# Side-chain swaps in a nanobody against an FCD domain-containing protein

The target was an FCD domain-containing protein from Stappiaceae.

Target sequence: MAGHVLAGLSDEERHALYLRLIQRLLPGLHGELEHRPLNGELLIRHQVLLQRAHDAERRRGIAGHWTFDANRLIGLAQAVEIAGKLASRL

Starting nanobody, numbered sequentially along the chain: QVQLQESGGGLVQAGGSLRLSCAASGRTSSIIATAWFRQTPGKEREFVAAISRSGDLILYADSVKGRLTISRGNAKNTVSLQMNVLKPDDTAVYYCAASVRIGGGGYDYWGQGTQVTVSS

Here is the predicted structure of the unmutated complex.
């Protein structure tokens, strides 16, 4: 669980961290947010897509793929959690 | 800015055990996760196990699950790989690797590797 890094963050800090994470992880999602106010429905869609990417990365690791990136897996888990928290506050 | 050094490799009979260590030096506070990979001659390198700095993420490849255990070592900035019930198929050069970038981007730092040879 990546919650220890997220504890104590304000909503504004969570939003900023989310943008940084998705810019590296799934840049298309970052672009959807750059020119729009936060939207709960959009964030829930982001969460679904991020969860799929997380599960795919985890499967690569379980299969022993040399491309597995533990920091990517950690970032995806964090992004899923943040998207859910931001959406719940909207 | 991070150096990694593996130790603990050697020759062991099938069914035996070895404990590998990965010692990090330099700007070690930047490390987010440490992973072990291995490479057998004539084959692609494969992921073995990873542990996050916090210990919250631990992941094993299916090929080693239940036999290998990754953990934070007692010495500072050390990650250990306990290897039990070793098989000849575990023969490989074992590398530790570290990444310092949230969100991935590959592994920035690699050790030189330590040979593990499991005789039948």
């Amino acid at each position: 669980m990546a919650g220890h890094v997220l504890a104590g963050l304000s909503d504004e800090e969570r939003h900023a961290l989310y943008l940084r994470l998705i810019q590296r992880l799934l840049p298309g999602l970052h672009g959807e947010l750059e020119h729009r106010p936060l939207n709960g429905e959009l964030l829930i869609r982001h969460q679904v897509l991020l969860q799929r990417a997380h599960d795919a990365e985890r499967r690569r690791g379980i299969a022993g793929h040399w491309t597995f990136d533990a920091n990517r897996l950690i970032g995806l888990a964090q992004a899923v959690e943040i998207a859910g928290k931001l959406a719940s506050r909207l | 800015q991070v150096q990694l050094q593996e130790s603990g490799g050697g020759l062991v009979q099938a069914g035996g055990s070895l404990r590998l260590s990965c010692a990090a030096s330099g700007r070690t506070s930047s490390i987010i996760a440490t992973a072990w990979f291995r490479q057998t001659p004539g084959k692609e390198r494969e992921f073995v196990a990873a542990i996050s700095r916090s210990g919250d993420l631990i992941l094993y490849a299916d090929s080693v699950k239940g036999r290998l255990t990754i953990s934070r070592g007692n010495a500072k900035n050390t990650v250990s790989l306990q290897m039990n019930v070793l098989k000849p198929d575990d023969t490989a050069v074992y590398y530790c690797a570290a990444s310092v970038r949230i969100g991935g981007g590959g592994y920035d730092y690699w050790g030189q590797g330590t040979q593990v040879t499991v005789s039948s």

All structures and binding outcomes below were computed, and none was measured.

## 1. Ala33→Leu and Leu57→Asn

In the starting nanobody, Ala33 of CDR1 grazed the target's Ala70, Asn71 and Ile74, and Leu57 of CDR2 rested on target Leu73. The mutant behaved as a compromised binder in the prediction, and the starting design remained the parent, the best design so far.

Leu33 pressed against target Ala70 and Asn71, while Asn57 shifted to Ile74. Elsewhere, binder Phe37, Leu59 and Ser99 lost their packing on target Trp66, Gly61 and Asn71, respectively. Crowding at 33 or a polar amide on a hydrophobic patch could have been responsible.

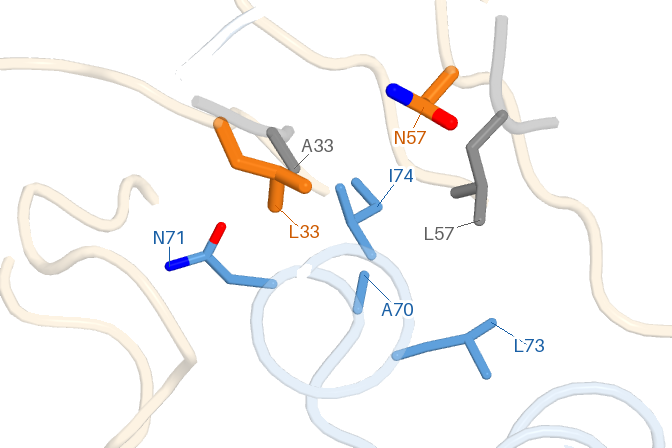
Ala33→Leu and Leu57→Asn, with old side chains in gray, new ones in orange, and target Ala70, Asn71, Leu73 and Ile74 in blue. Each close-up shows one of several predicted models, with close polar atoms joined by dashes; a bond that most other predictions lack is treated as absent in the text.

## 2. Ala50→Asp

Ala50 of CDR2 lightly touched the target's Phe68 and Ala70. As a result of the swap, predicted affinity fell sharply, and the parent was kept.

The mutant could not be placed reliably on the target. A carboxylate is costly to strip of water, and this nonpolar spot probably offered nothing in return.

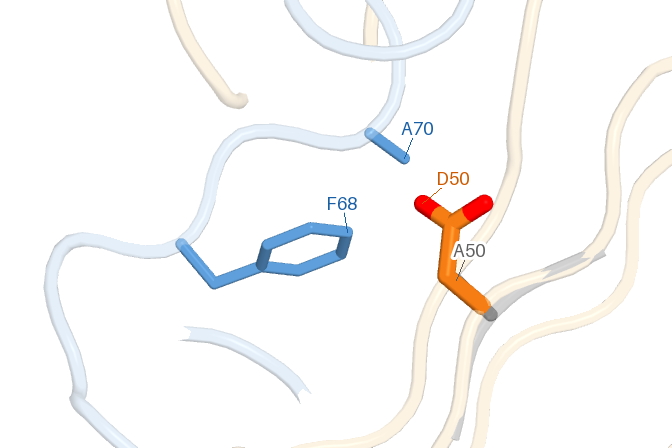
Ala50→Asp overlaid on the parent's pose, with target Phe68 and Ala70.

## 3. Leu57→Met

This swap changed only the CDR2 leucine that lay against target Leu73. Relative to the parent, it strengthened the predicted association, and the mutant became the new parent.

Met57 kept the contact with Leu73 and also reached target Ala70 and Ile74. Its longer, unbranched side chain probably followed the hydrophobic face of this helix more closely than leucine could.

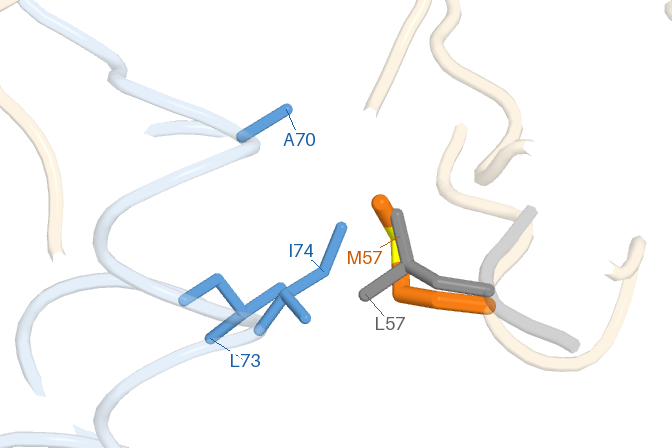
Leu57→Met with target Ala70, Leu73 and Ile74.

## 4. Ser29→Phe and Ile102→Leu

Ser29 of CDR1 had no persistent contact with the target. Ile102 of CDR3 packed against target Leu21 and formed a backbone hydrogen bond to Arg24. For predicted binding, the pair was beneficial, and both swaps were carried forward.

Phe29 also stayed clear of the target, and Leu102 made the same contacts as isoleucine. The contacts therefore did not explain the gain, and neither swap could be credited alone.

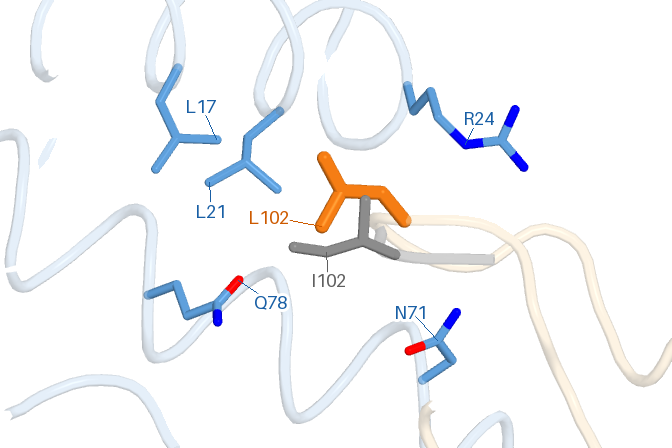
Ile102→Leu with target Leu17, Leu21, Arg24, Asn71 and Gln78.

## 5. Ile32→Leu, Leu59→Val, Gly104→Tyr and Gly105→His

Ile32 of CDR1 packed on target Asn71, and Leu59 of CDR2 on Arg58, Gly61 and Phe68. In CDR3, Gly104 brushed target Arg24, Asp69, Asn71 and Arg72, and the Gly105 backbone hydrogen-bonded to Asp69. The mutant was predicted to be a severely compromised binder and was dropped.

Leu32 only skimmed the target, the shorter Val59 no longer reached Arg58, and His105 lost the bond to Asp69. Tyr104 gained hydrogen bonds to target Arg24 and Asn71, but these apparently did not offset the losses. Replacing the glycines may also have restricted the shape of CDR3.

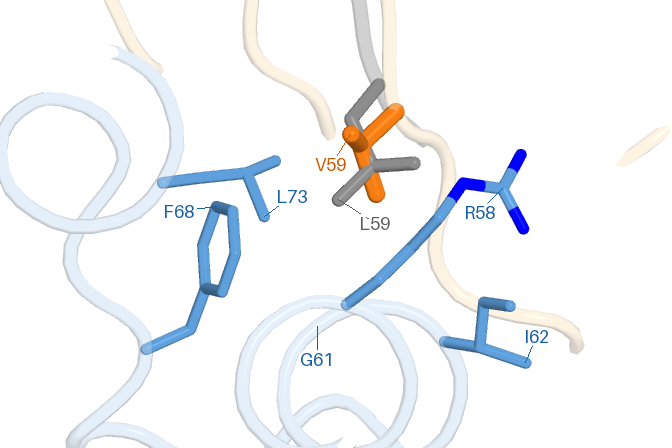
Leu59→Val with target Arg58, Gly61, Ile62, Phe68 and Leu73.

## 6. Ser52→Leu, Ser54→Ala, Leu59→Thr and Gly106→Arg

In CDR2, Ser52 sat against target Ile74, Ser54 grazed Met1, and Leu59 covered Arg58, Gly61 and Phe68. The backbone of CDR3 Gly106 hydrogen-bonded to target Asp69. With these swaps, computed affinity dropped steeply, so the parent stood.

No dependable pose emerged. A shorter, more polar residue at 59 or added bulk at 52 or 106 were plausible causes, but could not be separated.

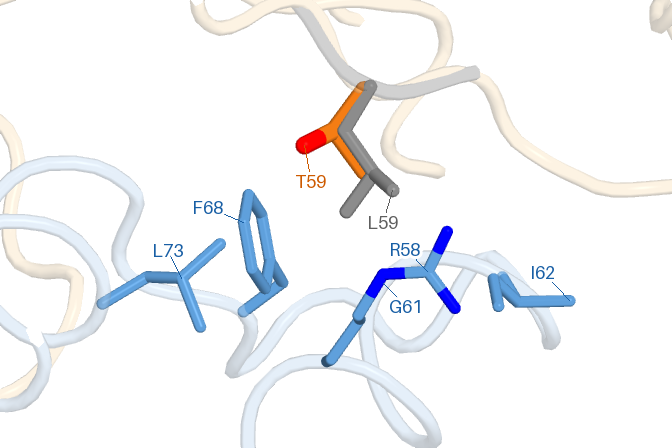
Leu59→Thr overlaid on the parent's pose, with target Arg58, Gly61, Ile62, Phe68 and Leu73.

## 7. Arg101→Ser

Arg101 of CDR3 made a backbone hydrogen bond to target Asn71 and lay near the like-charged target Arg24. The swap greatly weakened the modelled association relative to the parent and was not retained.

The mutant's position on the target was uncertain. The contacts did not account for this, since serine removed a possible repulsion and could in principle make the same backbone bond. The arginine side chain may have supported the conformation of CDR3.

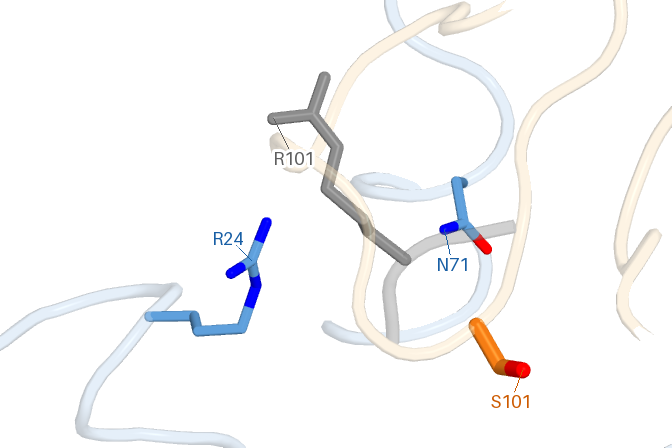
Arg101→Ser overlaid on the parent's pose, with target Arg24 and Asn71.

## 8. Ala33→Trp, Arg101→Tyr, Gly103→Ser and Gly104→Tyr

Binder Ala33 lay lightly against the target helix at Ala70, Asn71 and Ile74, and Arg101 bonded to Asn71. Gly103 and Gly104 of CDR3 skimmed the surface around target Arg24, Asn71 and Arg72. The combination was very harmful to predicted binding, leaving the parent unchanged.

The nanobody adopted a different pose. Trp33 packed on target Phe68, Ala70 and Leu73, Tyr101 only grazed Asn71, and Ser103 and Tyr104 made no lasting contact. The original arrangement probably could not accommodate the added bulk, and losing Arg101 may have contributed.

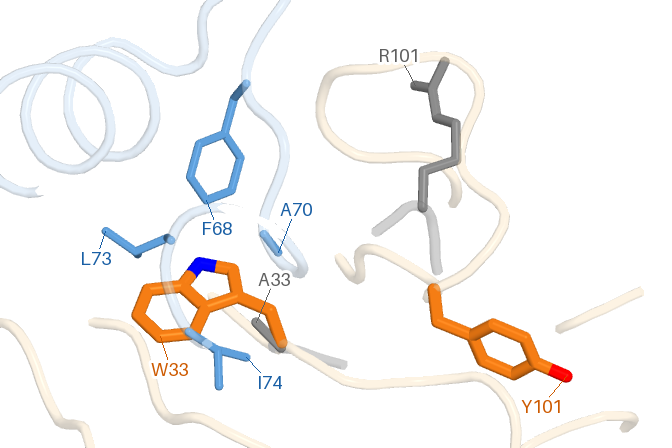
Ala33→Trp and Arg101→Tyr, with the parent overlaid on the mutant's pose, near target Phe68, Ala70, Leu73 and Ile74.

## 9. Ser54→Ile

Ser54 of CDR2 made only glancing contact with target Met1. The mutant behaved about the same as the parent in the prediction, and the swap was not adopted.

Ile54 did pack against Met1. That residue sits at the end of the target chain and is likely mobile, so covering it may have been worth little.

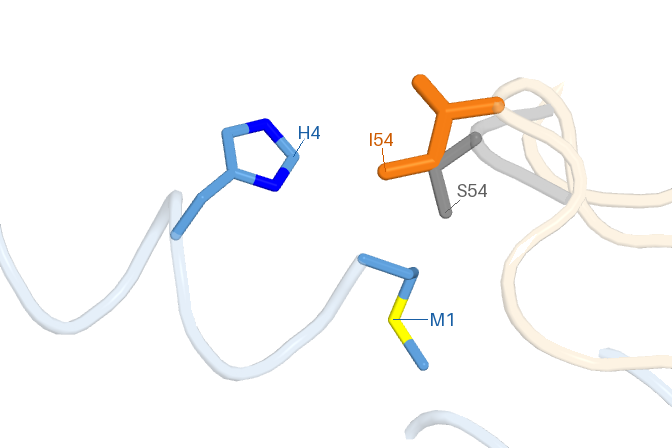
Ser54→Ile with target Met1 and His4.

## 10. Ala33→Leu

The CDR1 alanine facing target Ala70, Asn71 and Ile74 was now replaced on its own. As a result, predicted affinity decreased greatly, and the parent was retained.

The mutant yielded no trustworthy pose. Together with the earlier leucine and tryptophan mutants, this suggested that position 33 lay too close to the target helix for a large side chain.

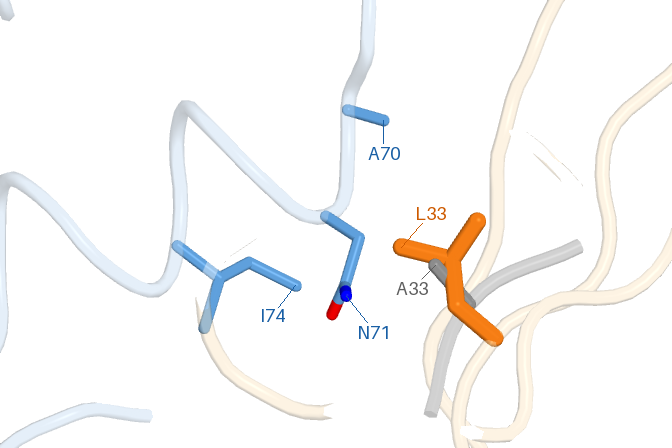
Ala33→Leu with target Ala70, Asn71 and Ile74.

## 11. Phe29→Ser, Ser99→Gly, Arg101→Ser and Leu102→Arg

Binder Phe29 lay away from the target. In CDR3, Ser99 and Arg101 hydrogen-bonded to target Asn71, while Leu102 packed on Leu21 and bonded through its backbone to Arg24. Relative to the parent, the swaps markedly weakened the computed association, and none was kept.

The complex could not be modelled with confidence. Arg101→Ser had done the same alone and may have been sufficient here. Arg102 would also have brought a positive charge beside the target's hydrophobic Leu21 and cationic Arg24.

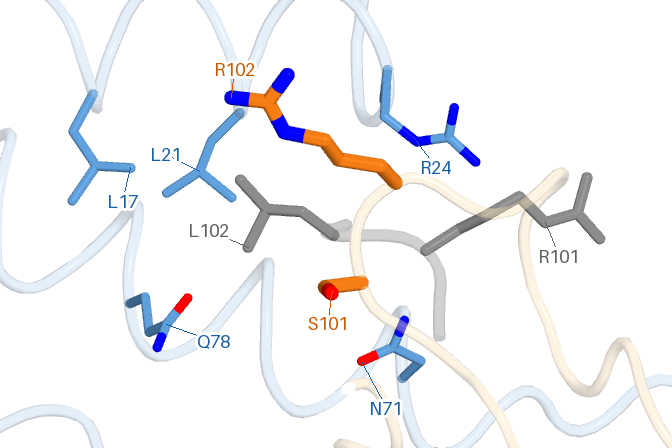
Leu102→Arg and Arg101→Ser overlaid on the parent's pose, with target Leu17, Leu21, Arg24, Asn71 and Gln78.

## 12. Arg101→Asp and Gly105→Ala

The backbones of these CDR3 residues hydrogen-bonded to target Asn71 and Asp69, respectively. For modelled binding, the pair was strongly detrimental, and the parent stayed in place.

The nanobody moved to another pose, with Asp101 brushing target Ala56 and Ala105 lacking a stable contact. Although aspartate might have been expected to attract target Arg24, no such pairing appeared. This again suggested a structural role for Arg101, though the glycine swap could have shared the blame.

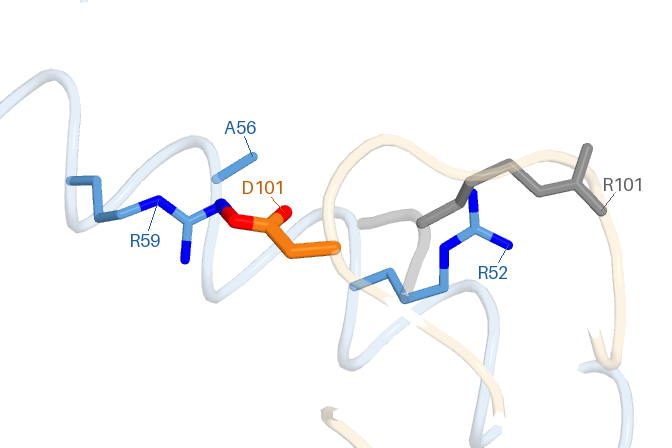
Arg101→Asp, with the parent overlaid on the mutant's pose, near target Arg52, Ala56 and Arg59.

## 13. Tyr107→Phe

Tyr107 of CDR3 hydrogen-bonded to the backbone of target Phe68 and Ala70 and packed against Asp69. The mutant was predicted to bind less well than the parent and was set aside.

Phe107 packed on target Ala70 but made no hydrogen bonds. Because the swap removed only the hydroxyl, that group probably anchored the ring where the target's loop enters a helix.

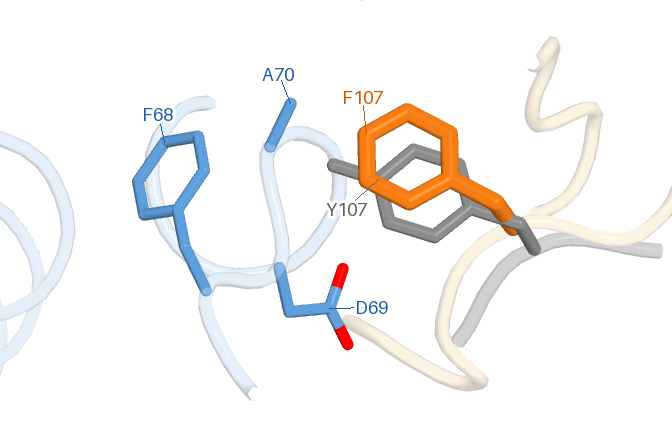
Tyr107→Phe with target Phe68, Asp69 and Ala70.

## 14. Ser52→Arg

Ser52 of CDR2 rested against target Ile74. Computed affinity decreased with the swap, so the serine was kept.

Arg52 still touched Ile74, and binder Ile58 and Leu59 gained contacts with target Ile74 and Ile62, respectively. However, binder Met57 lost its hold on Leu73 and Ile74. The long, charged side chain seemed to displace the methionine from its hydrophobic patch.

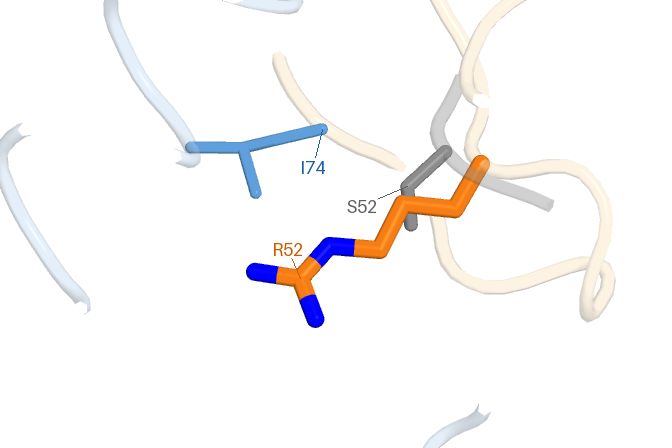
Ser52→Arg with target Ile74.

## 15. Ile32→Thr, Gly55→Glu, Ser99→Gly and Leu102→Ile

Binder Ile32 and Ser99 both packed on target Asn71, and the serine also hydrogen-bonded to it. Gly55 of CDR2 had no regular contact, and Leu102 engaged target Leu21 and Arg24. Relative to the parent, the swaps strengthened the predicted association, and all were carried forward.

Thr32 now hydrogen-bonded to target Asn71, which Gly99 only grazed. Binder Gly103 gained a backbone-to-backbone bond with Asn71 as Arg101 lost its own bond there. Ile102 kept the bond to target Arg24 but packed on Ile74 instead of Leu21, and Glu55 remained off the interface. The reorganized bonding around Asn71 may have underlain the gain, although no swap was isolated.

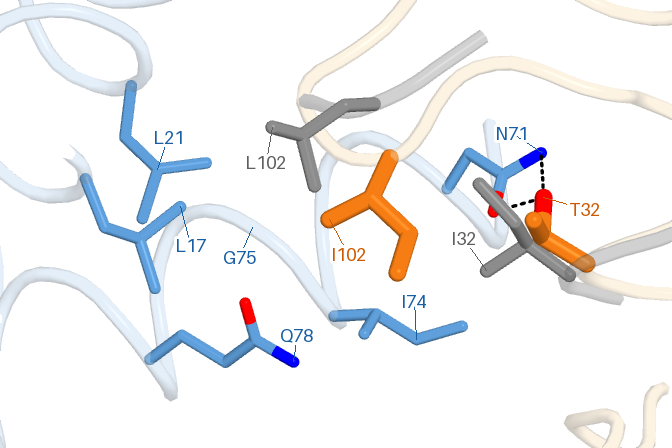
Leu102→Ile and Ile32→Thr with target Leu17, Leu21, Asn71, Ile74, Gly75 and Gln78.

## 16. Leu59→Gly, Gly99→Glu, Ile102→Ser and Tyr107→Ala

Binder Leu59 packed on target Arg58, Gly61 and Phe68, Gly99 lay close to Asn71, and Ile102 contacted Arg24 and Ile74. Tyr107 bonded to the target backbone at Phe68 and Ala70. The set was highly damaging to predicted binding and was discarded.

No credible pose was obtained. The mutant had lost much of its packing surface and the tyrosine hydroxyl while gaining a charge near target Asn71, and any of these changes could have contributed.

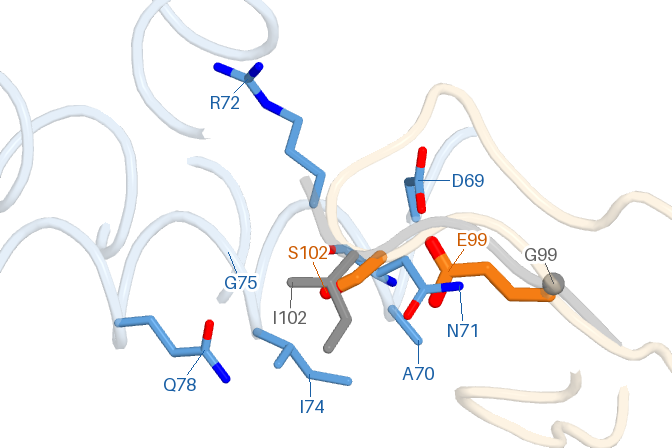
Ile102→Ser and Gly99→Glu overlaid on the parent's pose, with target Asp69, Ala70, Asn71, Arg72, Ile74, Gly75 and Gln78.

## Final design and target preferences

Mutant 15 was the best overall, with a confidently modelled interface and far better predicted binding than the starting nanobody. It carried Ser29→Phe, Ile32→Thr, Gly55→Glu, Leu57→Met and Ser99→Gly, while position 102 had returned to isoleucine.

Final sequence: QVQLQESGGGLVQAGGSLRLSCAASGRTFSITATAWFRQTPGKEREFVAAISRSEDMILYADSVKGRLTISRGNAKNTVSLQMNVLKPDDTAVYYCAAGVRIGGGGYDYWGQGTQVTVSS

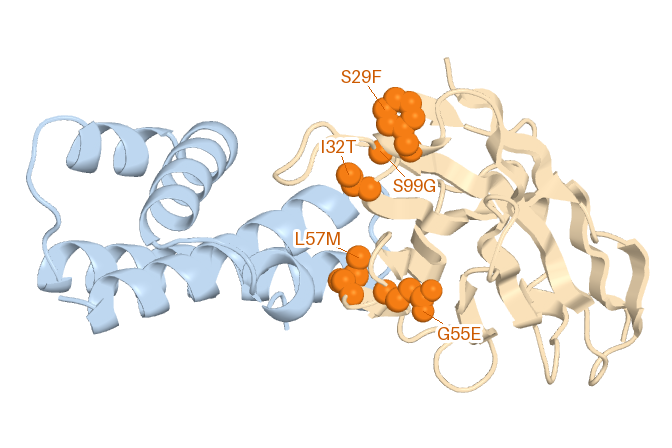
The final complex, with the target in pale blue, the binder in pale orange, and side chains that differ from the start as orange spheres.

The predictions favored hydrophobic cover for the target helices. Binder Met57 spanned target Ala70, Leu73 and Ile74, Leu59 lay on Arg58, Gly61 and Phe68, and position 102 accommodated isoleucine or leucine. Framework Phe37, Glu44, Glu46, Phe47 and Asp62 contacted the target between Gly61 and Phe68, but were never varied.

For the target's Phe68 to Asn71 stretch, the predictions favored hydrogen-bonding partners. The clearest was the hydroxyl of binder Tyr107, accompanied by Thr32 and the backbones of Gly103 and Gly106. They also favored keeping Arg101, whose every replacement fared far worse despite its proximity to target Arg24.

The predictions argued against bulk at binder position 33, aspartate at 50 and arginine at 52, while extra packing from 54 brought no clear gain. Mutants that shortened Leu59 or replaced the glycines at 103 to 106 also fared poorly, though always alongside other swaps. Overall, the favored binder kept small residues where it approached the target closely and placed its larger nonpolar side chains on the hydrophobic helix faces.